Side-chain replacements in a nanobody designed against a carboxypeptidase regulatory-like domain

The target was a carboxypeptidase regulatory-like domain-containing protein from Flavobacteriaceae.

Target sequence: MRQLSFLLILAVICSCNKNNNDDGAIFCTEEFVYGLQVTVRDANTSAVLTAGEVTVTVTDGNYSETLEFFDTVFLGAGERAGNYIITISGSNYQTFNSNTVTVSRTEDDCHVITEVLAFTVQPN

Starting nanobody, numbered sequentially along the chain: QVQLQESGGGLVQAGGSLRLSCTASGRTFSINAYGWFRQAPGKEREFVATVLSFGDYTDYADSVKGRFTISRDNAKNTVYLQMNSLKPEDTAVYYCAALDDGSSVNRDNYDYWGQGTQVTVSS

Backbone model:
Amino acid sequence: MRQLSFLLILAVICSCNKNNNDDGAIFCTEEFVYGLQVTVRDANTSAVLTAGEVTVTVTDGNYSETLEFFDTVFLGAGERAGNYIITISGSNYQTFNSNTVTVSRTEDDCHVITEVLAFTVQPN
Amino acid sequence: QVQLQESGGGLVQAGGSLRLSCTASGRTFSINAYGWFRQAPGKEREFVATVLSFGDYTDYADSVKGRFTISRDNAKNTVYLQMNSLKPEDTAVYYCAALDDGSSVNRDNYDYWGQGTQVTVSS
């Protein structure tokens, strides 16, 4: 059953290979795509800030989410299109609010298009 | 407030390599990202590559992944684009850009732009 490993690789190719039994149907990849990737740095030192130093929250009308920190970035809006305001806060930092950031979906409606953003925040 | 100056463009044979440089001056501390864009005659300007001014994040257009490498030297306020395995389709004016606002780094909405440098890849 070594062919199953290649079938998992061909799942990435499913949008390129029309070997399924559906005529003309779009076949989405199974990837999970974050809509927002946010990096935050100190405006004075340029140091990359972590979840221990700041909290990144996004809102889209009544929807609210705290972004998850992973390695050096805050991630969220997973497979969720929307119009987001990003709020960055921390005990040692002045609160920052972004302009509206629009997360859109791909033309085939399979995934979101990741918006990659970088902000500086002012220390108190 | 930020000025950008590209260099390193020119004529090269297909399969060859070039390295573009872009030196930033002015209020460079406020820059969050550098980008390279290109525009062929009669076409829209397109994203090529981006690097954050801090950390290790880079991103590339699919058409250049594996062939082009963006890098930066913050001590020199300089960003580089190493272009390998060049194809005639890479012929364009290449623009350096800088972003000091929180706009998305892989979109054509950067705040500051250089004047461009011509890259011509002969077949």
């Amino acid at each position: 059953m070594r062919q199953l490993s290649f079938l998992l690789i061909l799942a990435v190719i499913c949008s390129c290979n029309k070997n399924n039994n559906d005529d003309g149907a779009i076949f989405c990849t199974e990837e999970f795509v974050y809509g927002l990737q946010v990096t935050v740095r100190d405006a004075n030192t340029s140091a990359v800030l972590t979840a221990g130093e700041v909290t990144v929250t996004v809102t889209d009308g009544n929807y609210s989410e705290t972004l998850e920190f992973f390695d050096t970035v805050f991630l969220g809006a997973g497979e969720r299109a929307g119009n987001y305001i990003i709020t960055i806060s921390g005990s040692n930092y002045q609160t920052f609010n972004s302009n509206t950031v629009t997360v859109s979906r791909t033309e085939d409606d399979c995934h979101v298009i990741t918006e990659v953003l970088a902000f500086t925040v002012q220390p108190n | 407030q930020v000025q950008l100056q590209e260099s390193g463009g020119g004529l090269v044979q297909a399969g060859g390599s070039l390295r573009l440089s872009c030196t930033a001056s002015g209020r460079t501390f406020s820059i969050n990202a550098y980008g390279w864009f290109r525009q062929a005659p009669g076409k829209e300007r397109e994203f090529v590559a981006t690097v954050l001014s801090f950390g290790d994040y880079t991103d590339y257009a699919d058409s250049v992944k594996g062939r082009f490498t963006i890098s930066r030297d913050n001590a020199k306020n300089t960003v580089y684009l190493q272009m390998n395995s060049l194809k005639p389709e890479d012929t364009a004016v290449y623009y350096c850009a800088a972003l000091d606002d929180g706009s998305s780094v892989n979109r054509d909405n950067y705040d500051y732009w250089g004047q461009g440098t011509q890259v011509t890849v002969s077949s």

All structures and binding outcomes described here came from computation, and none was measured.

1. The first candidate, Asn32Ser/Asp101Glu/Asp111Ile, was expected to be a stronger binder than the starting nanobody and became the current lead. In CDR3, Asp101 had only grazed the target's Ala118, whereas Glu101 packed against target Phe119 and Thr120 and hydrogen-bonded to the side chain and backbone of Thr120. In CDR1, Ser32 gave up the asparagine's hydrogen bond to target Arg41 and most of its contact with Ala118. Position 111, in CDR3, made no lasting contact in either form. The pose shifted, bringing the binder's Leu52 onto target Val116 and its Phe54 onto Val40, while its Ile31 lost a backbone hydrogen bond to Arg41. No single replacement could be credited from this comparison.

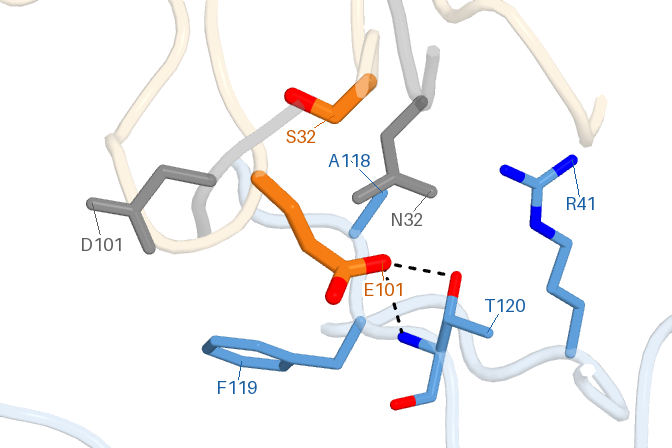
Asp101Glu and Asn32Ser near target Arg41, Ala118, Phe119 and Thr120, with old side chains in gray, new ones in orange and target residues in blue. Throughout, dashed lines are the polar contacts of just the one model drawn; a bond that most other predictions lack is treated as absent in the text.

2. Phe29Leu/Phe54Tyr/Asn106Gly was predicted to be strongly deleterious, and the model could not place the candidate reliably. In the current lead, Phe54 of CDR2 lay across target Thr39, Val40, Arg41, Ala118 and Phe119. Phe29 of CDR1 made a backbone hydrogen bond to target Arg41, and Asn106 of CDR3 bonded to the backbone of target Thr114. Disturbing any of these could have contributed.

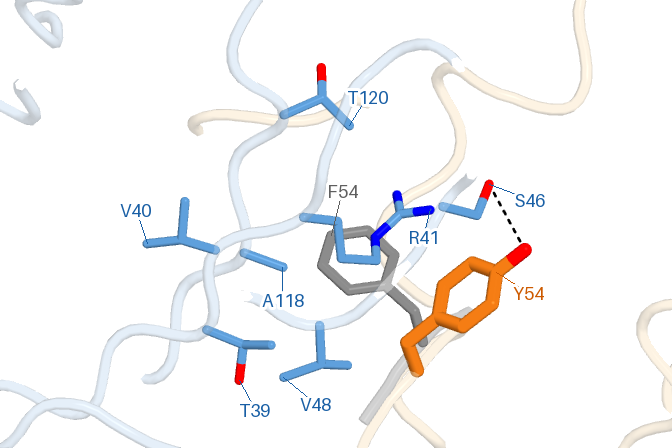
Phe54Tyr with target residues including Thr39, Val40, Arg41 and Ala118.

3. Ser104Asp, in CDR3, was predicted to be very harmful. The serine had packed against target Glu115 and hydrogen-bonded both to it and to the backbone of Val116. With aspartate, no dependable pose emerged. A carboxylate normally cannot donate a hydrogen bond as a hydroxyl does, and its charge was probably repelled by Glu115.

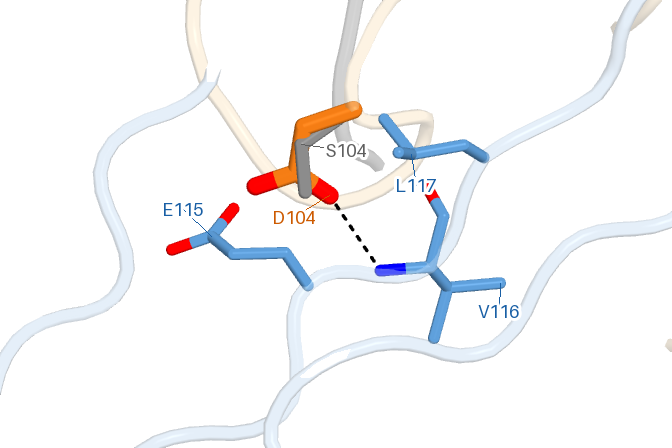
Ser104Asp beside target Glu115, Val116 and Leu117.

4. With Gly102Lys in CDR3, the nanobody was expected to be a much weaker binder. Gly102 had lightly brushed target Leu117, Ala118 and Phe119, and the lysine candidate could not be positioned with confidence. The loop may have passed too close to the target strand to admit a long side chain, or may have needed a backbone conformation suited to glycine.

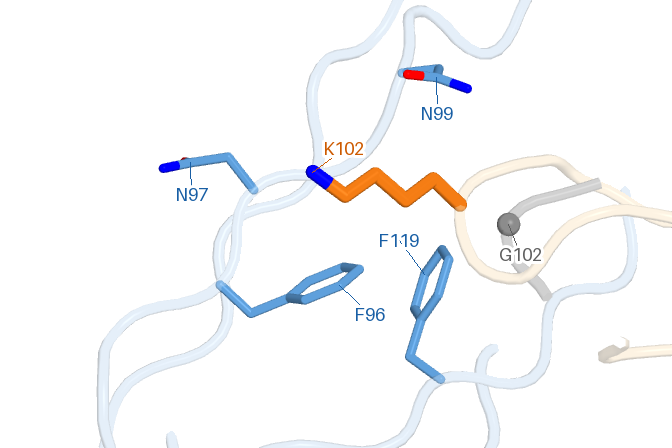
Gly102Lys with target Phe96, Asn97, Asn99 and Phe119.

5. Ser32Arg was predicted to be severely deleterious. The CDR1 serine made only marginal contact with target Ala118, yet replacing it left the binding mode uncertain. Arginine's bulk, or its positive charge in the region of target Arg41, may have been responsible.

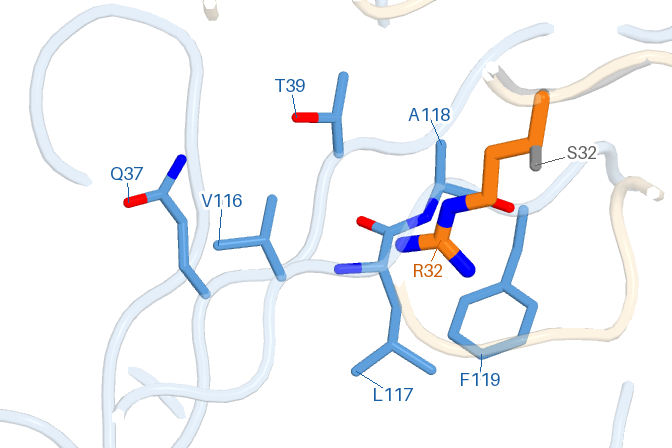
Ser32Arg laid onto the earlier design's pose, with target residues including Thr39, Val116, Leu117 and Ala118.

6. The combination Phe29Ile/Ser32Val/Tyr57Leu was predicted to be highly harmful and yielded no reliable complex. It put branched aliphatic side chains at the CDR1 positions next to target Arg41 and Ala118, and removed the CDR2 ring that had rested on target Val116. Crowding in CDR1 and poorer packing in CDR2 were both plausible, but could not be separated.

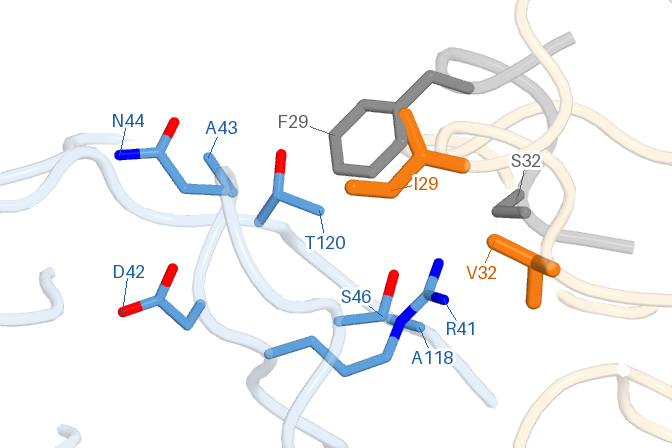
Phe29Ile and Ser32Val with target residues including Arg41, Asp42, Ala43 and Ala118.

7. Phe29Ser was predicted to be beneficial and was carried forward into the current lead. The backbone hydrogen bond from position 29 to target Arg41 gave way to a glancing contact, and the binder's Ser104 lost its bond to the backbone of target Val116. These losses did not explain the gain. The phenyl ring had made no steady packing contact with the target, so a small polar residue may simply have suited this edge of the interface better.

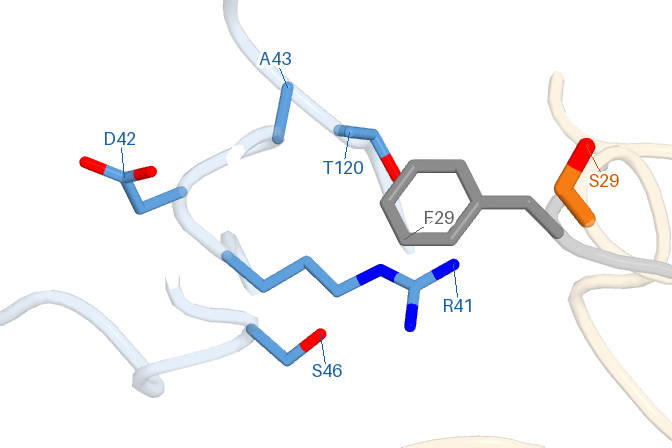
Phe29Ser near target Arg41, Asp42, Ala43, Ser46 and Thr120.

8. The Ser32Ile candidate was expected to be a far weaker binder than the current lead. Where serine had just reached target Ala118, isoleucine gave no trustworthy pose. As isoleucine is uncharged, positive charge could not account for every loss at this position. Limited room, or a preference for a small polar group, fitted the results better.

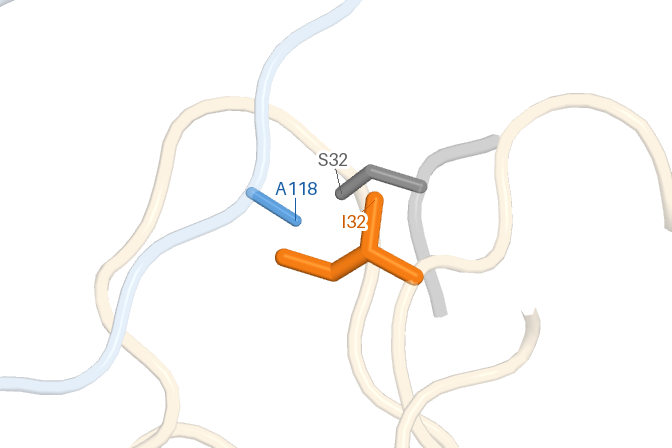
Ser32Ile next to target Ala118.

9. Val105Leu, in CDR3, was predicted to be strongly deleterious. Like valine, leucine packed on target Val116 and formed a backbone-to-backbone hydrogen bond with it. The differences lay in the binder's CDR2, where Leu52 left target Val116 and Phe54 left Phe119, although Tyr57 gained contact with Gln37. The longer side chain may have displaced its neighbours, and valine's preference for an extended backbone may also have suited pairing with a target strand.

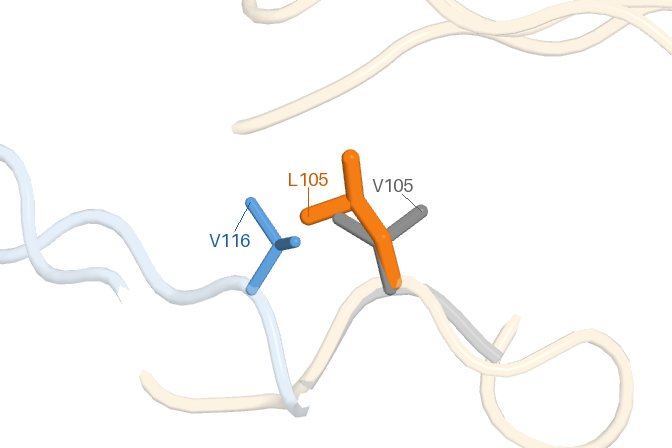
Val105Leu against target Val116.

10. Ser104Glu was predicted to be very harmful. In the current lead, the serine hydrogen-bonded to target Glu115 and packed against Glu115 and Leu117, but the glutamate candidate had no credible placement. Lengthening the acidic side chain thus offered no remedy for the effect seen with aspartate, consistent with repulsion from Glu115.

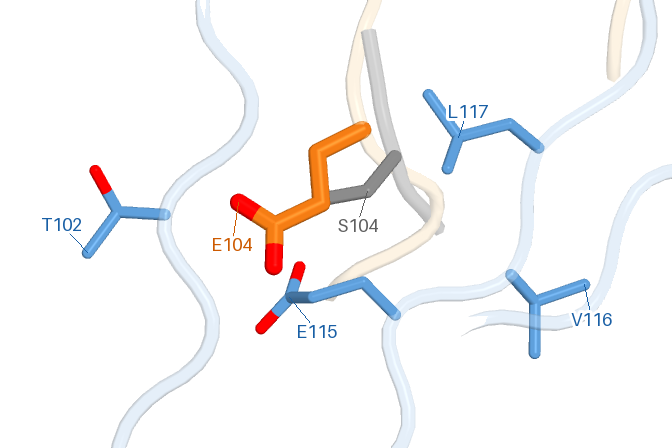
Ser104Glu laid onto the earlier design's pose, with target Thr102, Glu115, Val116 and Leu117.

11. Phe54Met was expected to give a much weaker binder. Whereas the CDR2 ring had spanned target Thr39, Val40, Arg41, Ala118 and Phe119, methionine packed only on Arg41. The pose moved: the binder's Asp56 formed a salt bridge with target Arg41 and its Tyr57 reached Gln37, but its Leu52 came off Val116. A flexible hydrophobic chain apparently could not stand in for a flat ring bridging target strands, even with a new salt bridge nearby.

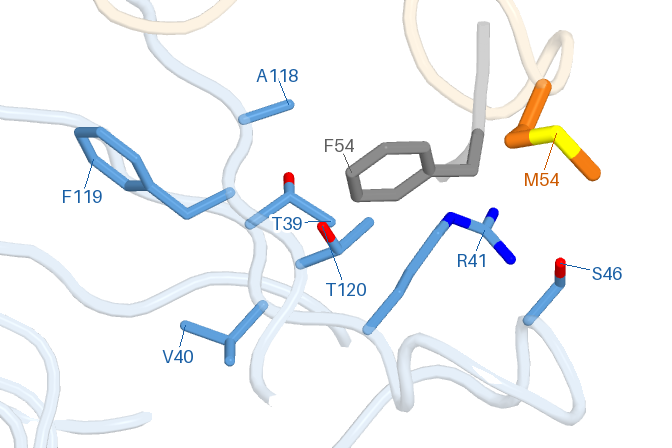
Phe54Met with target residues including Thr39, Val40, Arg41, Ala118 and Phe119.

12. Asp100Glu, in CDR3, was predicted to be helpful, and this candidate became the current lead. Neither residue made steady contact with the target, so the contacts offered no explanation. The replacement kept the charge and added a methylene group, which may have influenced the conformation of the loop.

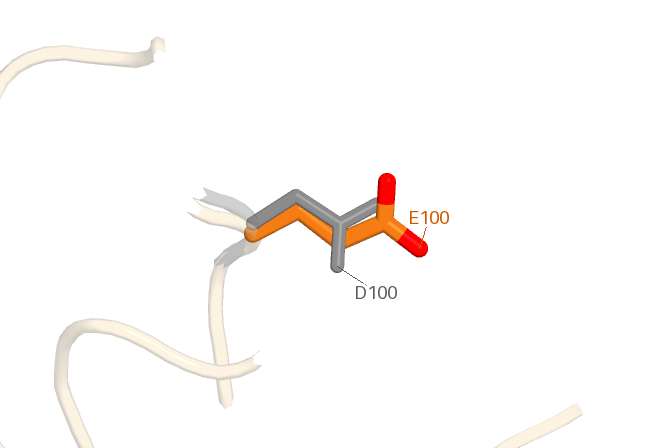
Asp100Glu, with no target residue close enough to be drawn.

13. Ser32Ile, now made in the lead carrying Glu100, was again predicted to be severely deleterious. The serine's faint contact with target Ala118 once more gave way to an unresolved binding mode. The repetition suggested that a residue contributing little direct contact could still be tightly constrained.

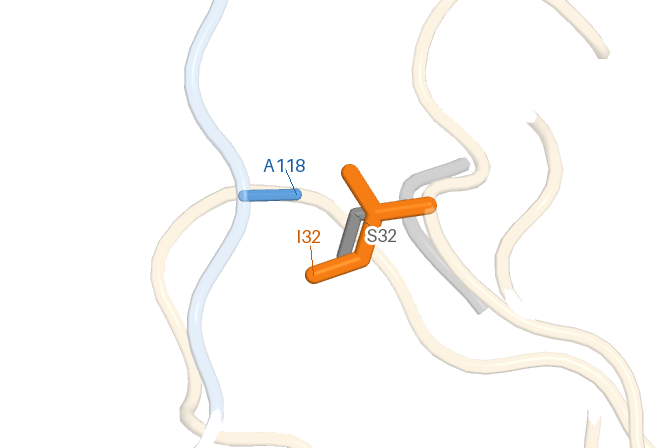
Ser32Ile in the Glu100 background, beside target Ala118.

14. Phe54Tyr on its own was predicted to be highly harmful. Tyrosine still packed on target Thr39, Arg41 and Ala118 and added a hydrogen bond to Arg41, but it no longer packed on Val40 or Phe119. The binder's Leu52 also lost target Val116. Accommodating the hydroxyl probably kept the ring from seating fully. This replacement could therefore have been enough to account for the loss in the second candidate, although its partners there were not cleared.

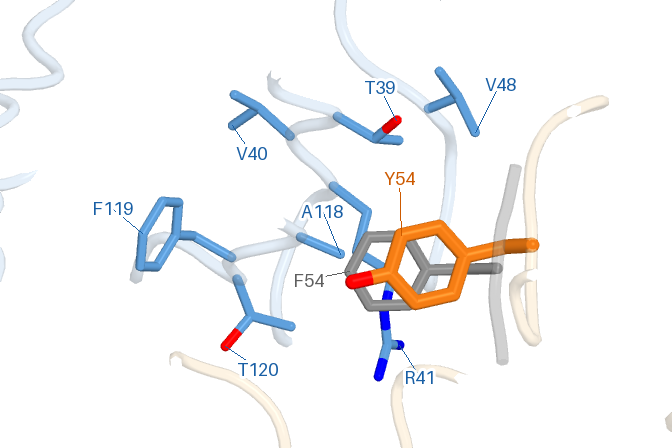
Phe54Tyr with target residues including Thr39, Val40, Arg41, Ala118 and Phe119.

15. Leu52Phe/Phe54His/Glu101Lys was expected to be a far weaker binder, and no convincing pose was obtained. It enlarged the CDR2 residue lying on target Val116 and Ala118, made the ring at position 54 smaller and more polar, and reversed the charge of the CDR3 residue bonded to target Thr120. Each was a plausible liability, but their shares remained unknown.

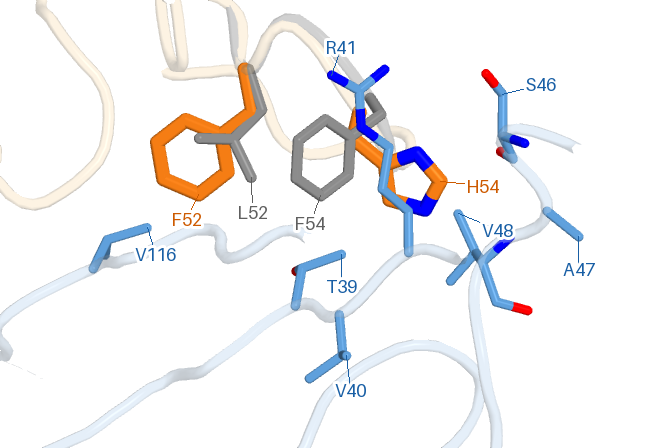
Phe54His and Leu52Phe laid onto the earlier design's pose, with target residues including Thr39, Val40, Arg41 and Val116.

16. Glu101Asp, which restored the starting residue, was predicted to be deleterious. Aspartate kept the hydrogen bonds to target Thr120 and the packing on Phe119, but no longer packed on Thr120. The binder gained backbone hydrogen bonds from Ser29 to target Arg41 and from Gly102 to Ala118, while its Leu52 lost Val116 and its Phe54 lost Phe119. Glutamate's extra reach may have let it bond to Thr120 without drawing CDR2 out of place. The result supported a contribution from Asp101Glu in the first candidate.

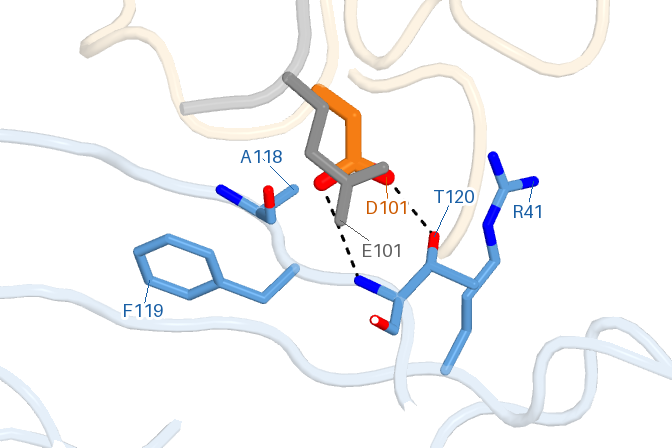
Glu101Asp with target Arg41, Ala118, Phe119 and Thr120.

17. Ser104Val was predicted to be harmful, though less so than the acidic replacements. Valine preserved the packing on target Glu115 and Leu117 but could not hydrogen-bond to Glu115, and the binder's Leu52 again lost target Val116. Taken together, the replacements at position 104 suggested that a small neutral residue preserved the pose and that a hydroxyl added a useful bond.

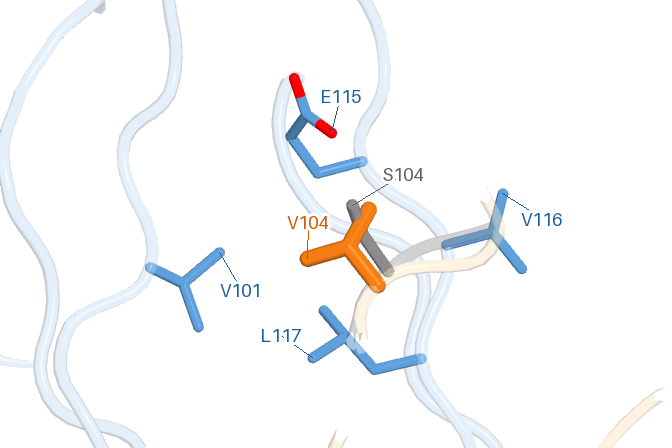
Ser104Val with target Val101, Glu115, Val116 and Leu117.

The best design overall was the twelfth candidate, Phe29Ser/Asn32Ser/Asp100Glu/Asp101Glu/Asp111Ile relative to the start. It had a confidently modelled interface and was expected to be a much stronger binder than the starting nanobody.

Final sequence: QVQLQESGGGLVQAGGSLRLSCTASGRTSSISAYGWFRQAPGKEREFVATVLSFGDYTDYADSVKGRFTISRDNAKNTVYLQMNSLKPEDTAVYYCAALEEGSSVNRDNYIYWGQGTQVTVSS

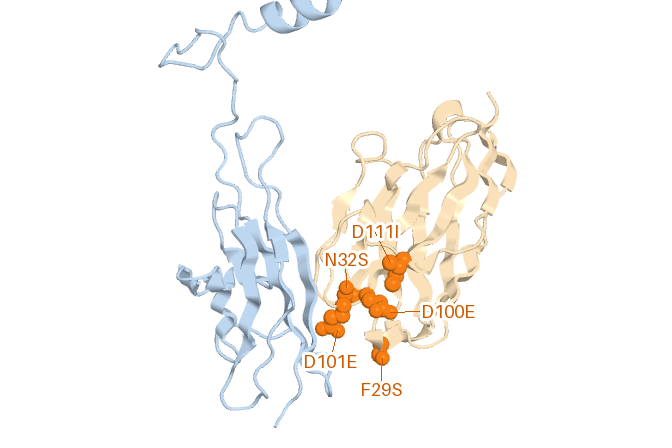
The final complex, with the target in pale blue, the binder in pale orange and side chains that differ from the start as orange spheres.

The predictions favored a binder fitted closely to the target strands running from Glu115 to Thr120 and from Thr39 to Arg41. In the binder's CDR2, they favored an unsubstituted aromatic ring at position 54 to bridge these strands, with Leu52 and Tyr57 covering target Val116, although the latter two were never varied alone. In CDR3, they favored the reach of glutamate at 101 for target Thr120, glycine at 102, a small hydroxyl donor at 104 for target Glu115, and compact valine at 105 for backbone pairing with target Val116. Serine at 29 and 32 and glutamate at 100 belonged to the best design despite making little or no contact.

The predictions disfavored acidic residues facing target Glu115, bulky residues at binder positions 32 and 102, leucine at 105, and methionine or tyrosine at 54. They also argued against trading packing for polar bonds, since added hydrogen bonds or a salt bridge did not make up for lost packing, and every weaker candidate that retained a reliable pose had lost the contact between the binder's Leu52 and the target's Val116.